Antibody Fv variants against a Corynebacterium DUF4259 domain-containing protein

The surface covered by the antibody Fv on the Corynebacterium DUF4259 domain-containing protein comprised an acidic loop, the helix leading into it and hydrophobic side chains from neighbouring helices. All structures and effects described here came from computational prediction, and none was measured.

Target sequence: MSSWDEDIFADEANVDFLDELADLEDEEIVAAVDDACALAVSGEAQTEEEQRNALAAATIAAIWAGAPFSAGEVVEDYPFIRDLAGSGSENLNENALELIEGVEEDYDLEPFIEALS

Starting Fv: VH: EVQLVESGGGLVQPGGSLRLSCAASGFNFSRYVMNWVRQAPGKGLEWVGEINLKTKKYTTHYAESVKGRFTISRDDSKNSLYLQMNSLKTEDTAVYYCARSLTGFLNIFGKELENVPWGQGTTVTVSS VL: DIVMTQTPLSLSVTPGQPASISCKSSQSLLNMFGETRLNWVLQKPGQSPQRLIYEVSNRYSGVPDRFSGSGSGTDFTLKISRVEAEDVGVYYCMQDLNGWTFGQGTKLEIK

Predicted complex (target, then binder):
């Protein structure tokens, strides 16, 4: 069984999202991750794509907050996931936590939840 | 295996108090909003209330019929849900069930959700 | 205050025949994640309630495929394509958007 981060980052909508983030400067990447989470928490993520992007963004925020990750191949392709560790904010972490806690599927989410708490 | 087991029911006089417990096992209790539901004899199901997660500061919400008289609490370290019932009335006579809520993202990868059973219930009788 | 209204309240069906139960909500059940929070629950005689359907049309694991849910807006339907003896019981629709609210229940009996 693959881990949560492996599955959410491998989703086709999120490959496109990660490619878009990779083209941004560091400050813009952090803002885009924050915006994706905020959009979903506010109830304004109207498409399945936006909802999946928000879950990937929440997972990135958890990794920035110190969560371990299993998706090493993805992190090699998108180094900002590891390299911007510590760049999140309290507000981002609160939003990311709400999103991660909303996942119904049977994953071990505790490492991400602990990091965001 | 996922289980919810209610206990603490019994016979009590109007105006009395009773505390129900629900022991959860087989899932990560602290991740889920938990509910109490009751069923009066020969009647339908009635929601009693809910208690949210630690990250939501354990905020509670109640049906109007019990607001101010009932208090829901939880102890995540013991995988336990509680219902404190005060100022009991004859219309509170029912079987009381605990039940787990669903979360928000129900169909991310198209998987069928595991069917989490309700408990067997515990009977409260409020009678002179 | 979300009100759930079921029809019919009682249904008698010959084994092997279809059954259909209607449920109407007093308001939209759409949450901030784009999910319509309409569920179906069955209580067989002498048993605790058991879950059948979540988010309008999705069966829980282990629920037979003769059960199907559908609907849009505020109007929802549970269908049983071929009723079996084990399907006897009371069926409730239930919203879980804002607290929980159950319909009145529909008692399904075998002729």
């Amino acid at each position: 069984m693959s881990s949560w981060d492996e599955d959410i980052f491998a989703d086709e909508a999120n490959v496109d999202f990660l490619d878009e983030l990779a083209d941004l400067e560091d400050e813009e990447i952090v803002a885009a991750v924050d915006d994706a989470c905020a959009l979903a928490v506010s109830g304004e993520a109207q498409t399945e794509e936006e909802q999946r992007n928000a879950l990937a963004a929440a997972t990135i925020a958890a990794i920035w907050a110190g969560a371990p990750f299993s998706a090493g191949e993805v992190v090699e392709d998108y180094p900002f996931i590891r390299d911007l560790a510590g760049s999140g904010s309290e507000n981002l972490n609160e939003n990311a936590l709400e999103l991660i806690e909303g996942v119904e599927e049977d994953y071990d989410l505790e490492p991400f939840i602990e990091a965001l708490s | 295996e996922v289980q919810l087991v209610e206990s603490g029911g019994g016979l009590v006089q109007p105006g009395g108090s009773l505390r129900l417990s629900c022991a959860a096992s087989g899932f990560n209790f602290s991740r889920y909003v938990m509910n109490w539901v009751r069923q009066a004899p020969g009647k339908g199901l009635e929601w009693v209330g809910e208690i949210n997660l630690k990250t939501k500061k354990y905020t509670t919400h109640y049906a109007e019929s019990v607001k101010g008289r009932f208090t829901i609490s939880r102890d995540d370290s013991k995988n336990s849900l509680y219902l404190q019932m005060n100022s009991l009335k004859t219309e509170d006579t029912a079987v009381y069930y605990c039940a787990r809520s669903l979360t928000g993202f129900l169909n991310i990868f198209g998987k069928e959700l595991e069917n989490v059973p309700w408990g067997q219930g515990t009977t409260v009788t409020v009678s002179s | 205050d979300i009100v759930m209204t079921q029809t019919p309240l009682s249904l008698s069906v010959t084994p092997g025949q279809p059954a259909s139960i209607s449920c109407k909500s007093s308001q939209s059940l759409l949450n901030m994640f784009g999910e319509t929070r309409l569920n179906w629950v069955l209580q067989k005689p002498g048993q605790s309630p058991q879950r059948l359907i979540y988010e309008v049309s999705n069966r829980y694991s282990g629920v037979p495929d003769r059960f199907s849910g559908s609907g849009s807006g505020t109007d929802f339907t549970l269908k049983i394509s071929r009723v079996e003896a084990e399907d006897v019981g009371v069926y409730y629709c239930m919203q879980d958007l804002n607290g929980w609210t159950f319909g009145q229940g529909t008692k399904l009996e075998i002729k």

Binder residues are marked HC (heavy chain) or LC (light chain), and unmarked residues belong to the target. Numbering is sequential along each chain. Each round modified the parent, the best design up to that point.

Round 1. HC Thr55Leu + HC Lys111His replaced a CDR-H2 threonine that lay against Leu97 and hydrogen-bonded to Glu101, and a CDR-H3 lysine that grazed Glu105 and Tyr107. The pair was predicted to destabilize the complex greatly and was dropped. The variant could not be placed reliably, so its contacts were unknown. Loss of the hydroxyl that bonded to Glu101 may have contributed.

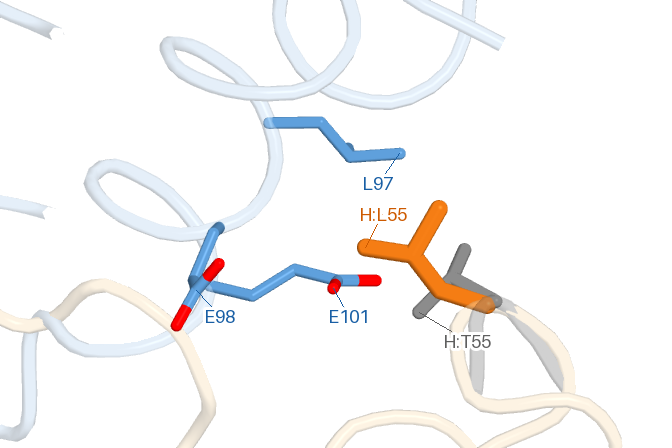
HC Thr55Leu laid onto the parent's pose near Leu97, Glu98 and Glu101, with the old side chain gray, the new one orange and target residues blue. Only one of the repeated predictions is pictured each time, with dashes for its possible hydrogen bonds; the text counts only contacts that most of the models share.

Round 2. HC Thr103Lys + LC Met32Lys + LC Glu35Phe altered CDR-H3 and CDR-L1. The threonine had hydrogen-bonded to Gly102 and Glu104, the methionine had rested on Val41 and Gly43, and the glutamate had no consistent contact. The variant was a better predicted binder and became the parent. HC Lys103 lay along Gly102, Val103 and Glu104 and bonded to the Glu101 backbone. LC Lys32 bonded to the Val41 backbone and formed a salt bridge with Glu98, while LC Phe35 made no lasting contact. Added positive charge probably suited the acidic surface, although no single replacement could be credited.

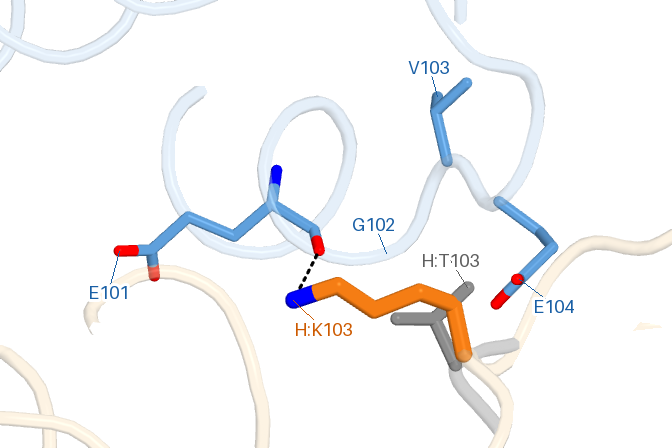
HC Thr103Lys beside target residues Glu101 to Glu104.

Round 3. HC Asn107Arg + LC Lys32Ser + LC Phe33Ile replaced an asparagine whose backbone bonded to Glu105, the lysine paired with Glu98, and a phenylalanine that contacted Gln51 and Leu99. A poorer predicted binder resulted, and the parent was kept. The arginine only brushed Glu105 and the serine Gly43, while the isoleucine kept a backbone bond to Gln51 but lost Leu99. The weaker hold of CDR-L1 on Glu98 and Leu99 was a likely cause.

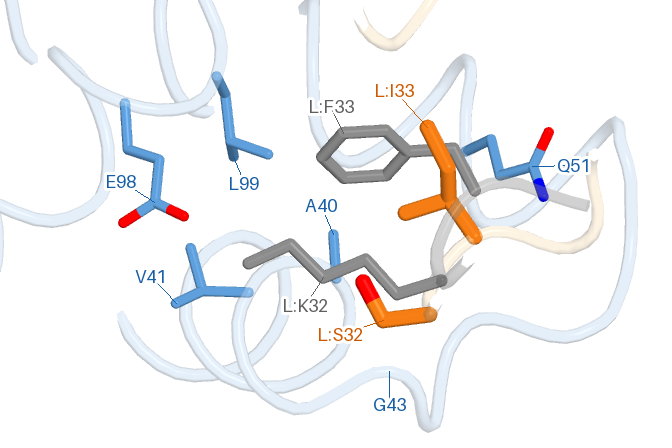
LC Lys32Ser + LC Phe33Ile with target Val41, Gly43, Gln51, Glu98 and Leu99.

Round 4. HC Arg100Asn removed a CDR-H3 salt bridge to Glu104. Predicted binding was essentially unchanged, and the parent stood. The asparagine made no consistent contact and HC Lys103 lost its bond to Glu101, but HC Arg31 gained contacts with Glu110 and Ile113. Either the bridge contributed little or these gains offset it.

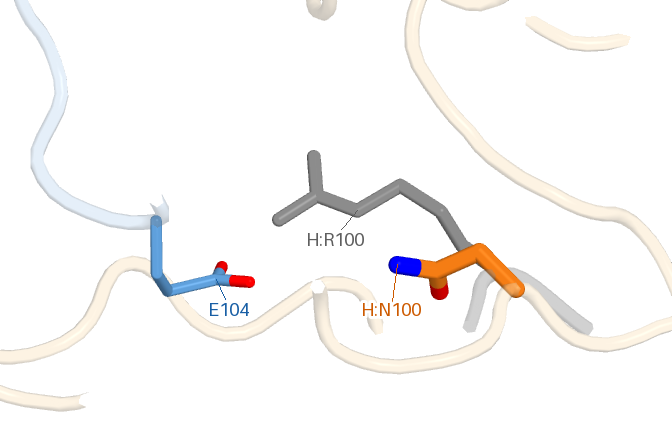
HC Arg100Asn near target Glu104.

Round 5. HC Phe109Tyr + HC Lys111Tyr changed a phenylalanine nestled among Trp4, Asp7, Ile8 and Tyr107, and a lysine hydrogen-bonded to Tyr107. The replacements were predicted to destabilize the complex and were not kept. HC Tyr109 reached Asp11 but lost Trp4 and Tyr107, HC Tyr111 touched Met1, and HC Ile108 lost Trp4 and Val103. The added hydroxyl or the second ring may have shifted the loop off this aromatic patch.

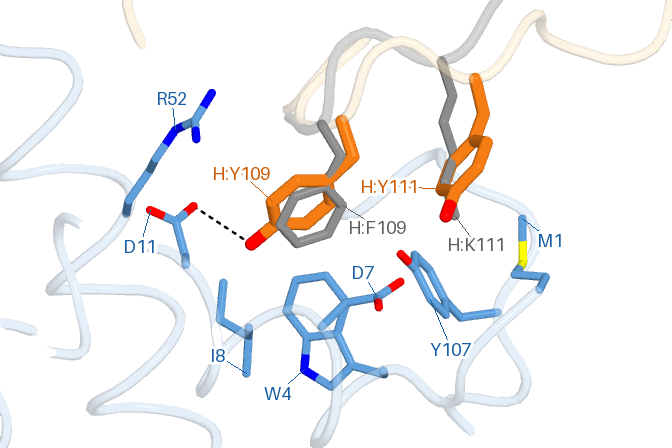
HC Phe109Tyr + HC Lys111Tyr with target Met1, Trp4, Asp7, Ile8, Asp11 and Tyr107.

Round 6. HC Lys103Ile replaced the lysine that ran along the acidic loop and bonded to the Glu101 backbone. This variant was a poorer predicted binder and was set aside. Isoleucine still met Gly102 and Glu104 but lost Glu101 and Val103, and HC Ile108 lost some packing. Since the Glu101 bond had disappeared without cost in round 4, an awkward fit of the β-branched side chain seemed the likelier reason.

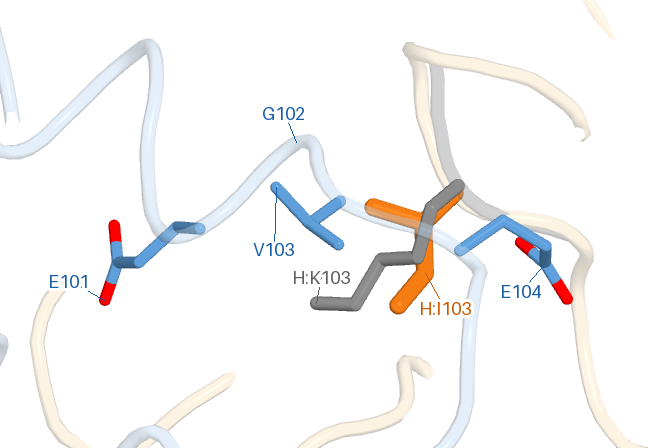
HC Lys103Ile against target residues Glu101 to Glu104.

Round 7. HC Leu102Val + HC Lys103Arg changed the same lysine and a leucine in marginal contact with Glu104. Strong destabilization was predicted, so the parent remained. The valine stayed peripheral, and the arginine bonded to the Glu101 and Val103 backbones. However, the main-chain bonds from HC Gly104 to Gly102 and from HC Phe105 to Glu104 were lost, as was the HC Arg100 salt bridge. These conservative replacements apparently disturbed the backbone pairing between the two loops.

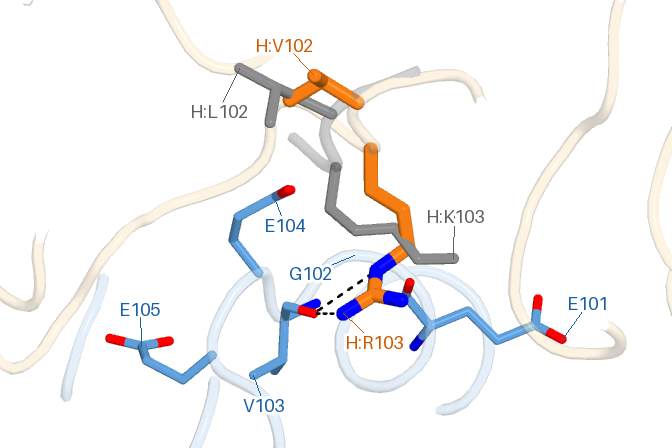
HC Leu102Val + HC Lys103Arg alongside target residues Glu101 to Glu105.

Round 8. HC Tyr32Lys replaced a CDR-H1 tyrosine that only skimmed Glu104. It was predicted to destabilize the complex and was discarded. The lysine formed a salt bridge with Glu104 and neighbouring residues gained contacts, while HC Thr55 lost Leu97. The contacts did not readily explain the decline, but an extra charge pair was evidently no guarantee of improvement.

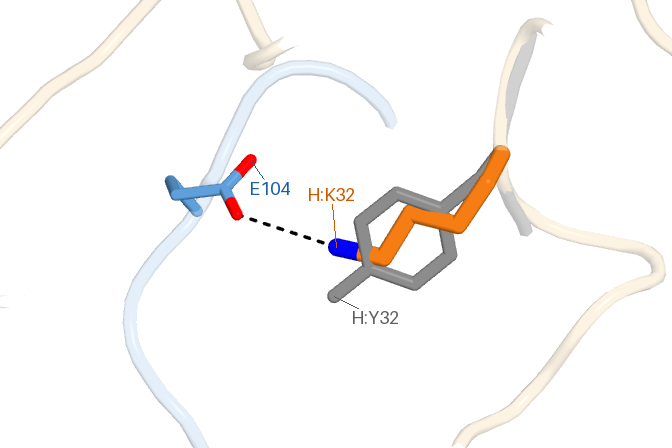
HC Tyr32Lys next to target Glu104.

Round 9. HC Leu113His altered a CDR-H3 leucine resting against Glu104. The result was a poorer predicted binder, which was not carried forward. Histidine kept that contact, but HC Ile108 lost Trp4. The polar ring may have supported the loop's conformation less well.

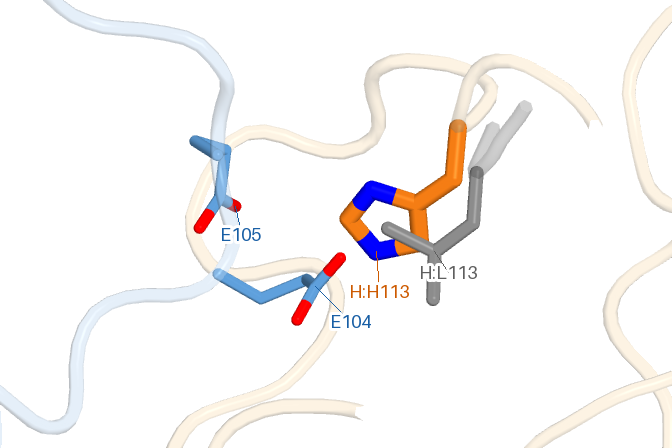
HC Leu113His with target Glu104 and Glu105.

Round 10. HC Arg31Gln + HC Tyr32His + HC Ile108Asn replaced an arginine bonded to the Val103 backbone, the tyrosine near Glu104, and an isoleucine lying against Trp4, Leu55, Val103 and Glu105. Predicted stability stayed about level, and the parent was retained. The asparagine kept only Glu105, and the histidine grazed Asp106. HC Gln31 bonded to the Tyr107 and Leu109 backbones, and HC Asn28 to Asp106 and Tyr107. These new CDR-H1 bonds may have compensated for the lost hydrophobic packing.

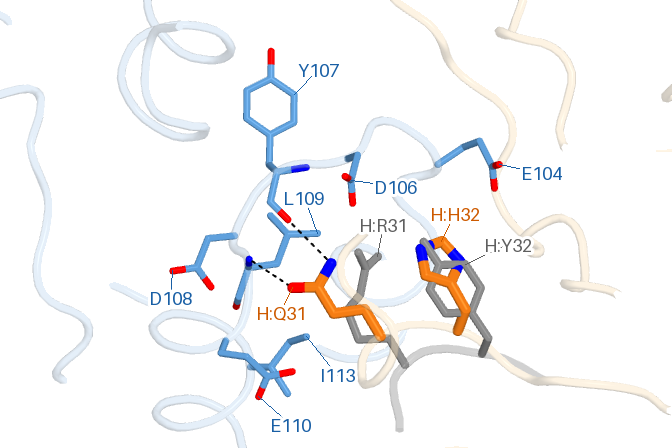
HC Arg31Gln + HC Tyr32His near target Glu104, Asp106, Tyr107 and Leu109.

Round 11. HC Lys56Asn + LC Phe33Tyr changed a CDR-H2 lysine at the fringe of Glu98 and the phenylalanine contacting Gln51 and Leu99. The pair was predicted to stabilize the complex and defined the new parent. LC Tyr33 preserved both contacts and added a hydrogen bond to Glu98, whereas HC Asn56 had no regular partner. The new hydroxyl was the more plausible contributor, though it was not tested alone.

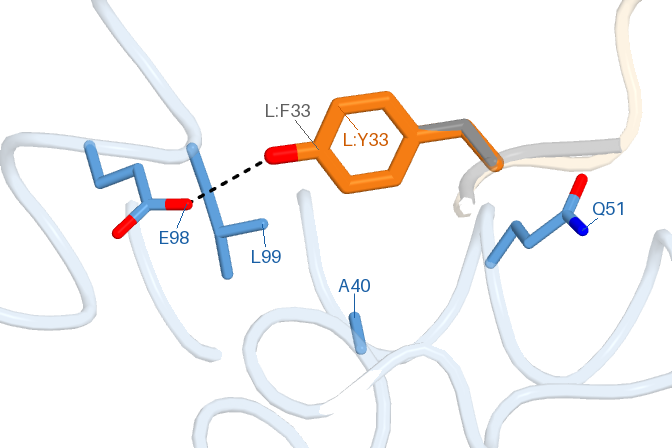
LC Phe33Tyr among target Ala40, Gln51, Glu98 and Leu99.

Round 12. HC Lys103Gly + HC Leu106Pro removed the lysine spanning Glu101 to Glu104 and a leucine that leaned on Glu104. The variant was a comparable predicted binder and was not adopted. Glycine kept the backbone bond to Glu104, which proline scarcely reached. New contacts elsewhere, including a salt bridge from HC Lys111 to Asp7, may have balanced the losses. The lysine side chain thus appeared dispensable in this setting.

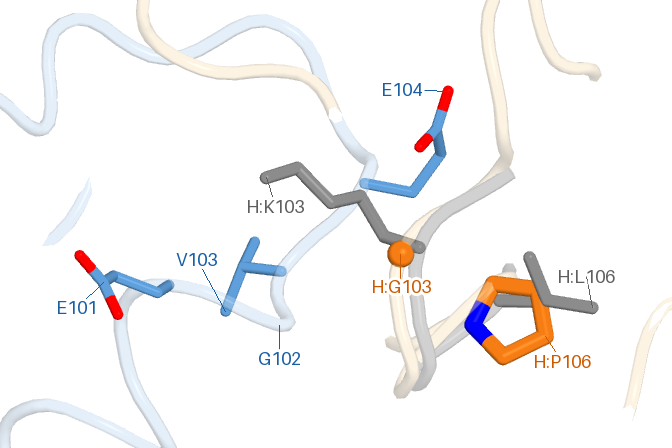
HC Lys103Gly + HC Leu106Pro beside target residues Glu101 to Glu104.

Round 13. HC Ile108Trp + LC Gly34Gln replaced the isoleucine seated on Trp4, Leu55, Val103 and Glu105, and a glycine just touching Gln51. Predicted binding was poorer, leaving the parent in place. Tryptophan lay against Gln51, Arg52 and Leu55, glutamine met Gln46, and HC Leu106 lost Glu104. The indole was possibly too large for the space beside Trp4, although the glutamine could also have contributed.

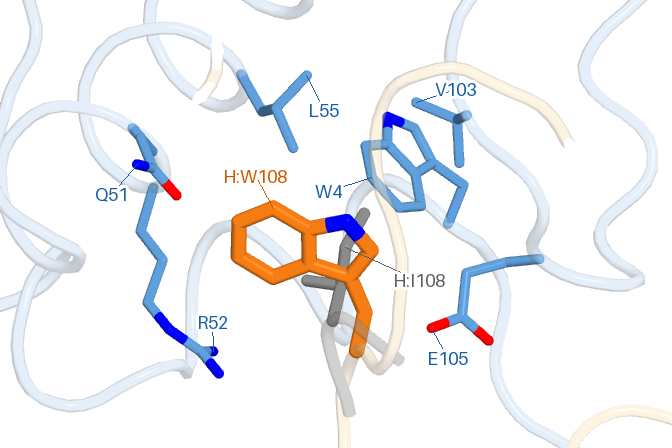
HC Ile108Trp with target Trp4, Gln51, Arg52, Leu55, Val103 and Glu105.

Round 14. HC Gly104Met + HC Phe105Trp altered two residues that paired with the target backbone at Gly102. The phenylalanine also bonded to the Glu104 backbone and covered Leu55 and Leu99. Little change in stability was predicted, and the parent was kept. The main-chain bonds survived, and methionine rested on Gly102. Tryptophan retained Leu55, added Gln51 and Val103, and bonded to the Leu99 backbone. Extra bulk seemed tolerable while the pairing held.

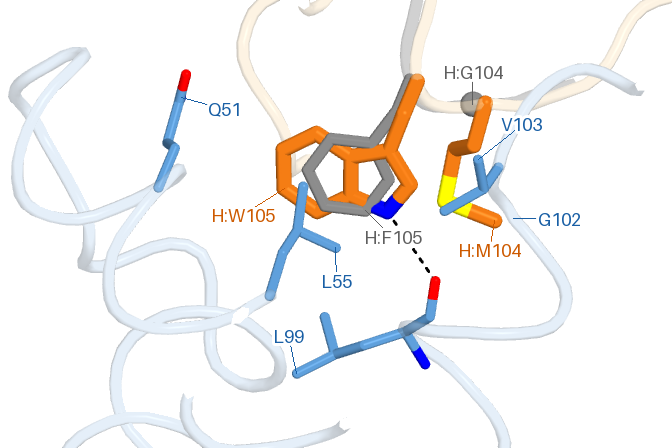
HC Gly104Met + HC Phe105Trp with target Gln51, Leu55, Leu99, Gly102 and Val103.

Round 15. HC Gly104Tyr replaced only the glycine whose main chain bonded to Gly102. It gave a better predicted binder, which became the parent. Tyrosine kept that bond without adding a target contact of its own, while HC Tyr32 gained a hydrogen bond to Glu104 and HC Phe105 reached Val103. The benefit was probably indirect, perhaps from the ring steadying the surrounding loops.

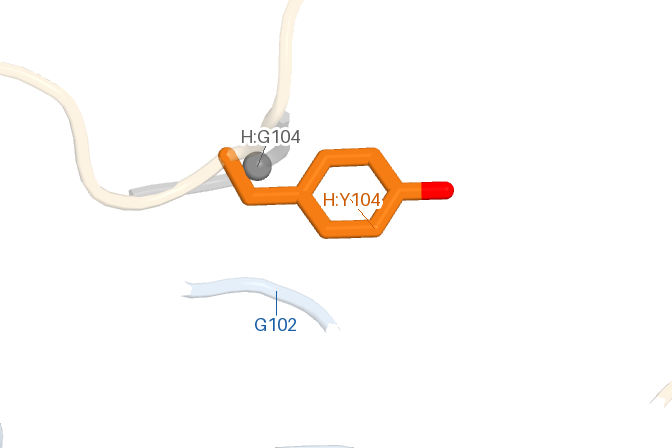
HC Gly104Tyr at target Gly102.

Round 16. HC Phe105Met + LC Lys32Thr + LC Gly34Val replaced the ring covering Leu55, Leu99, Gly102 and Val103, the lysine holding Val41 and Glu98, and a glycine without steady contact. The combination was predicted to destabilize the complex severely and was rejected. Methionine kept the main-chain bonds and most of the packing but lost Val103, and the threonine and valine made only glancing contacts. Loss of the Glu98 salt bridge, also seen in round 3, probably combined with loss of the aromatic ring.

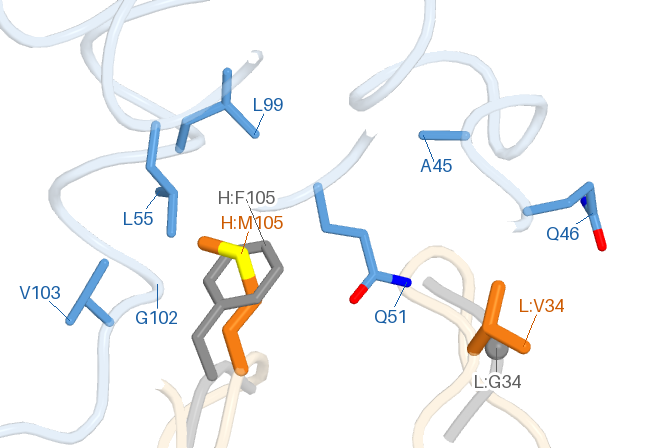
HC Phe105Met + LC Gly34Val with target Gln46, Gln51, Leu55, Leu99 and Val103.

The round 15 variant was the best overall and a far better predicted binder than the starting Fv, with a confidently modelled interface. It carried HC Lys56Asn + HC Thr103Lys + HC Gly104Tyr + LC Met32Lys + LC Phe33Tyr + LC Glu35Phe.

Final Fv: VH: EVQLVESGGGLVQPGGSLRLSCAASGFNFSRYVMNWVRQAPGKGLEWVGEINLKTNKYTTHYAESVKGRFTISRDDSKNSLYLQMNSLKTEDTAVYYCARSLKYFLNIFGKELENVPWGQGTTVTVSS VL: DIVMTQTPLSLSVTPGQPASISCKSSQSLLNKYGFTRLNWVLQKPGQSPQRLIYEVSNRYSGVPDRFSGSGSGTDFTLKISRVEAEDVGVYYCMQDLNGWTFGQGTKLEIK

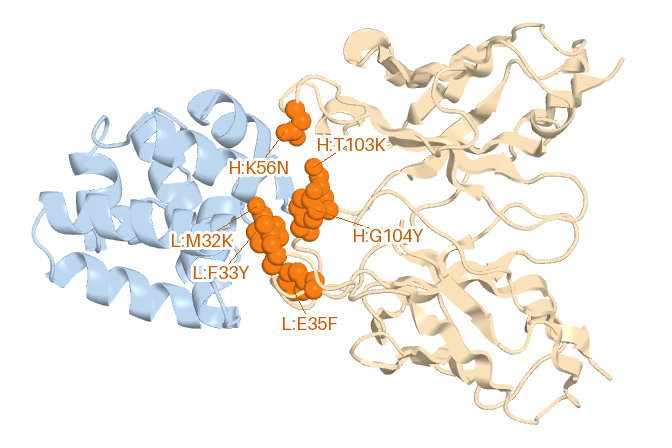
The final complex, with the target pale blue, the binder pale orange and side chains that differ from the start as orange spheres.

Overall, the predictions favored a binder whose CDR-H3 paired with the target backbone at Gly102 and Glu104 and covered the adjacent hydrophobic surface. That meant an aromatic ring at HC 105 over Leu55 and Leu99, phenylalanine at HC 109 against Trp4, Ile8 and Tyr107, and isoleucine at HC 108, although asparagine there was tolerated alongside CDR-H1 changes. Tyrosine at HC 104 and leucine at HC 113 appeared to support this arrangement. HC 103 accepted lysine or, in one combination, glycine. In CDR-L1, the favored designs engaged Glu98 with both a lysine at LC 32 and a tyrosine at LC 33.

The predictions disfavored isoleucine at HC 103, lysine at HC 32 and histidine at HC 113, each tested alone. Combined replacements argued less directly against leucine at HC 55, arginine at HC 103, methionine at HC 105, tryptophan at HC 108, tyrosine at HC 109 and short polar residues at LC 32. Despite the target's acidity, positive charge appeared to help only at particular positions, with backbone pairing and hydrophobic packing preserved.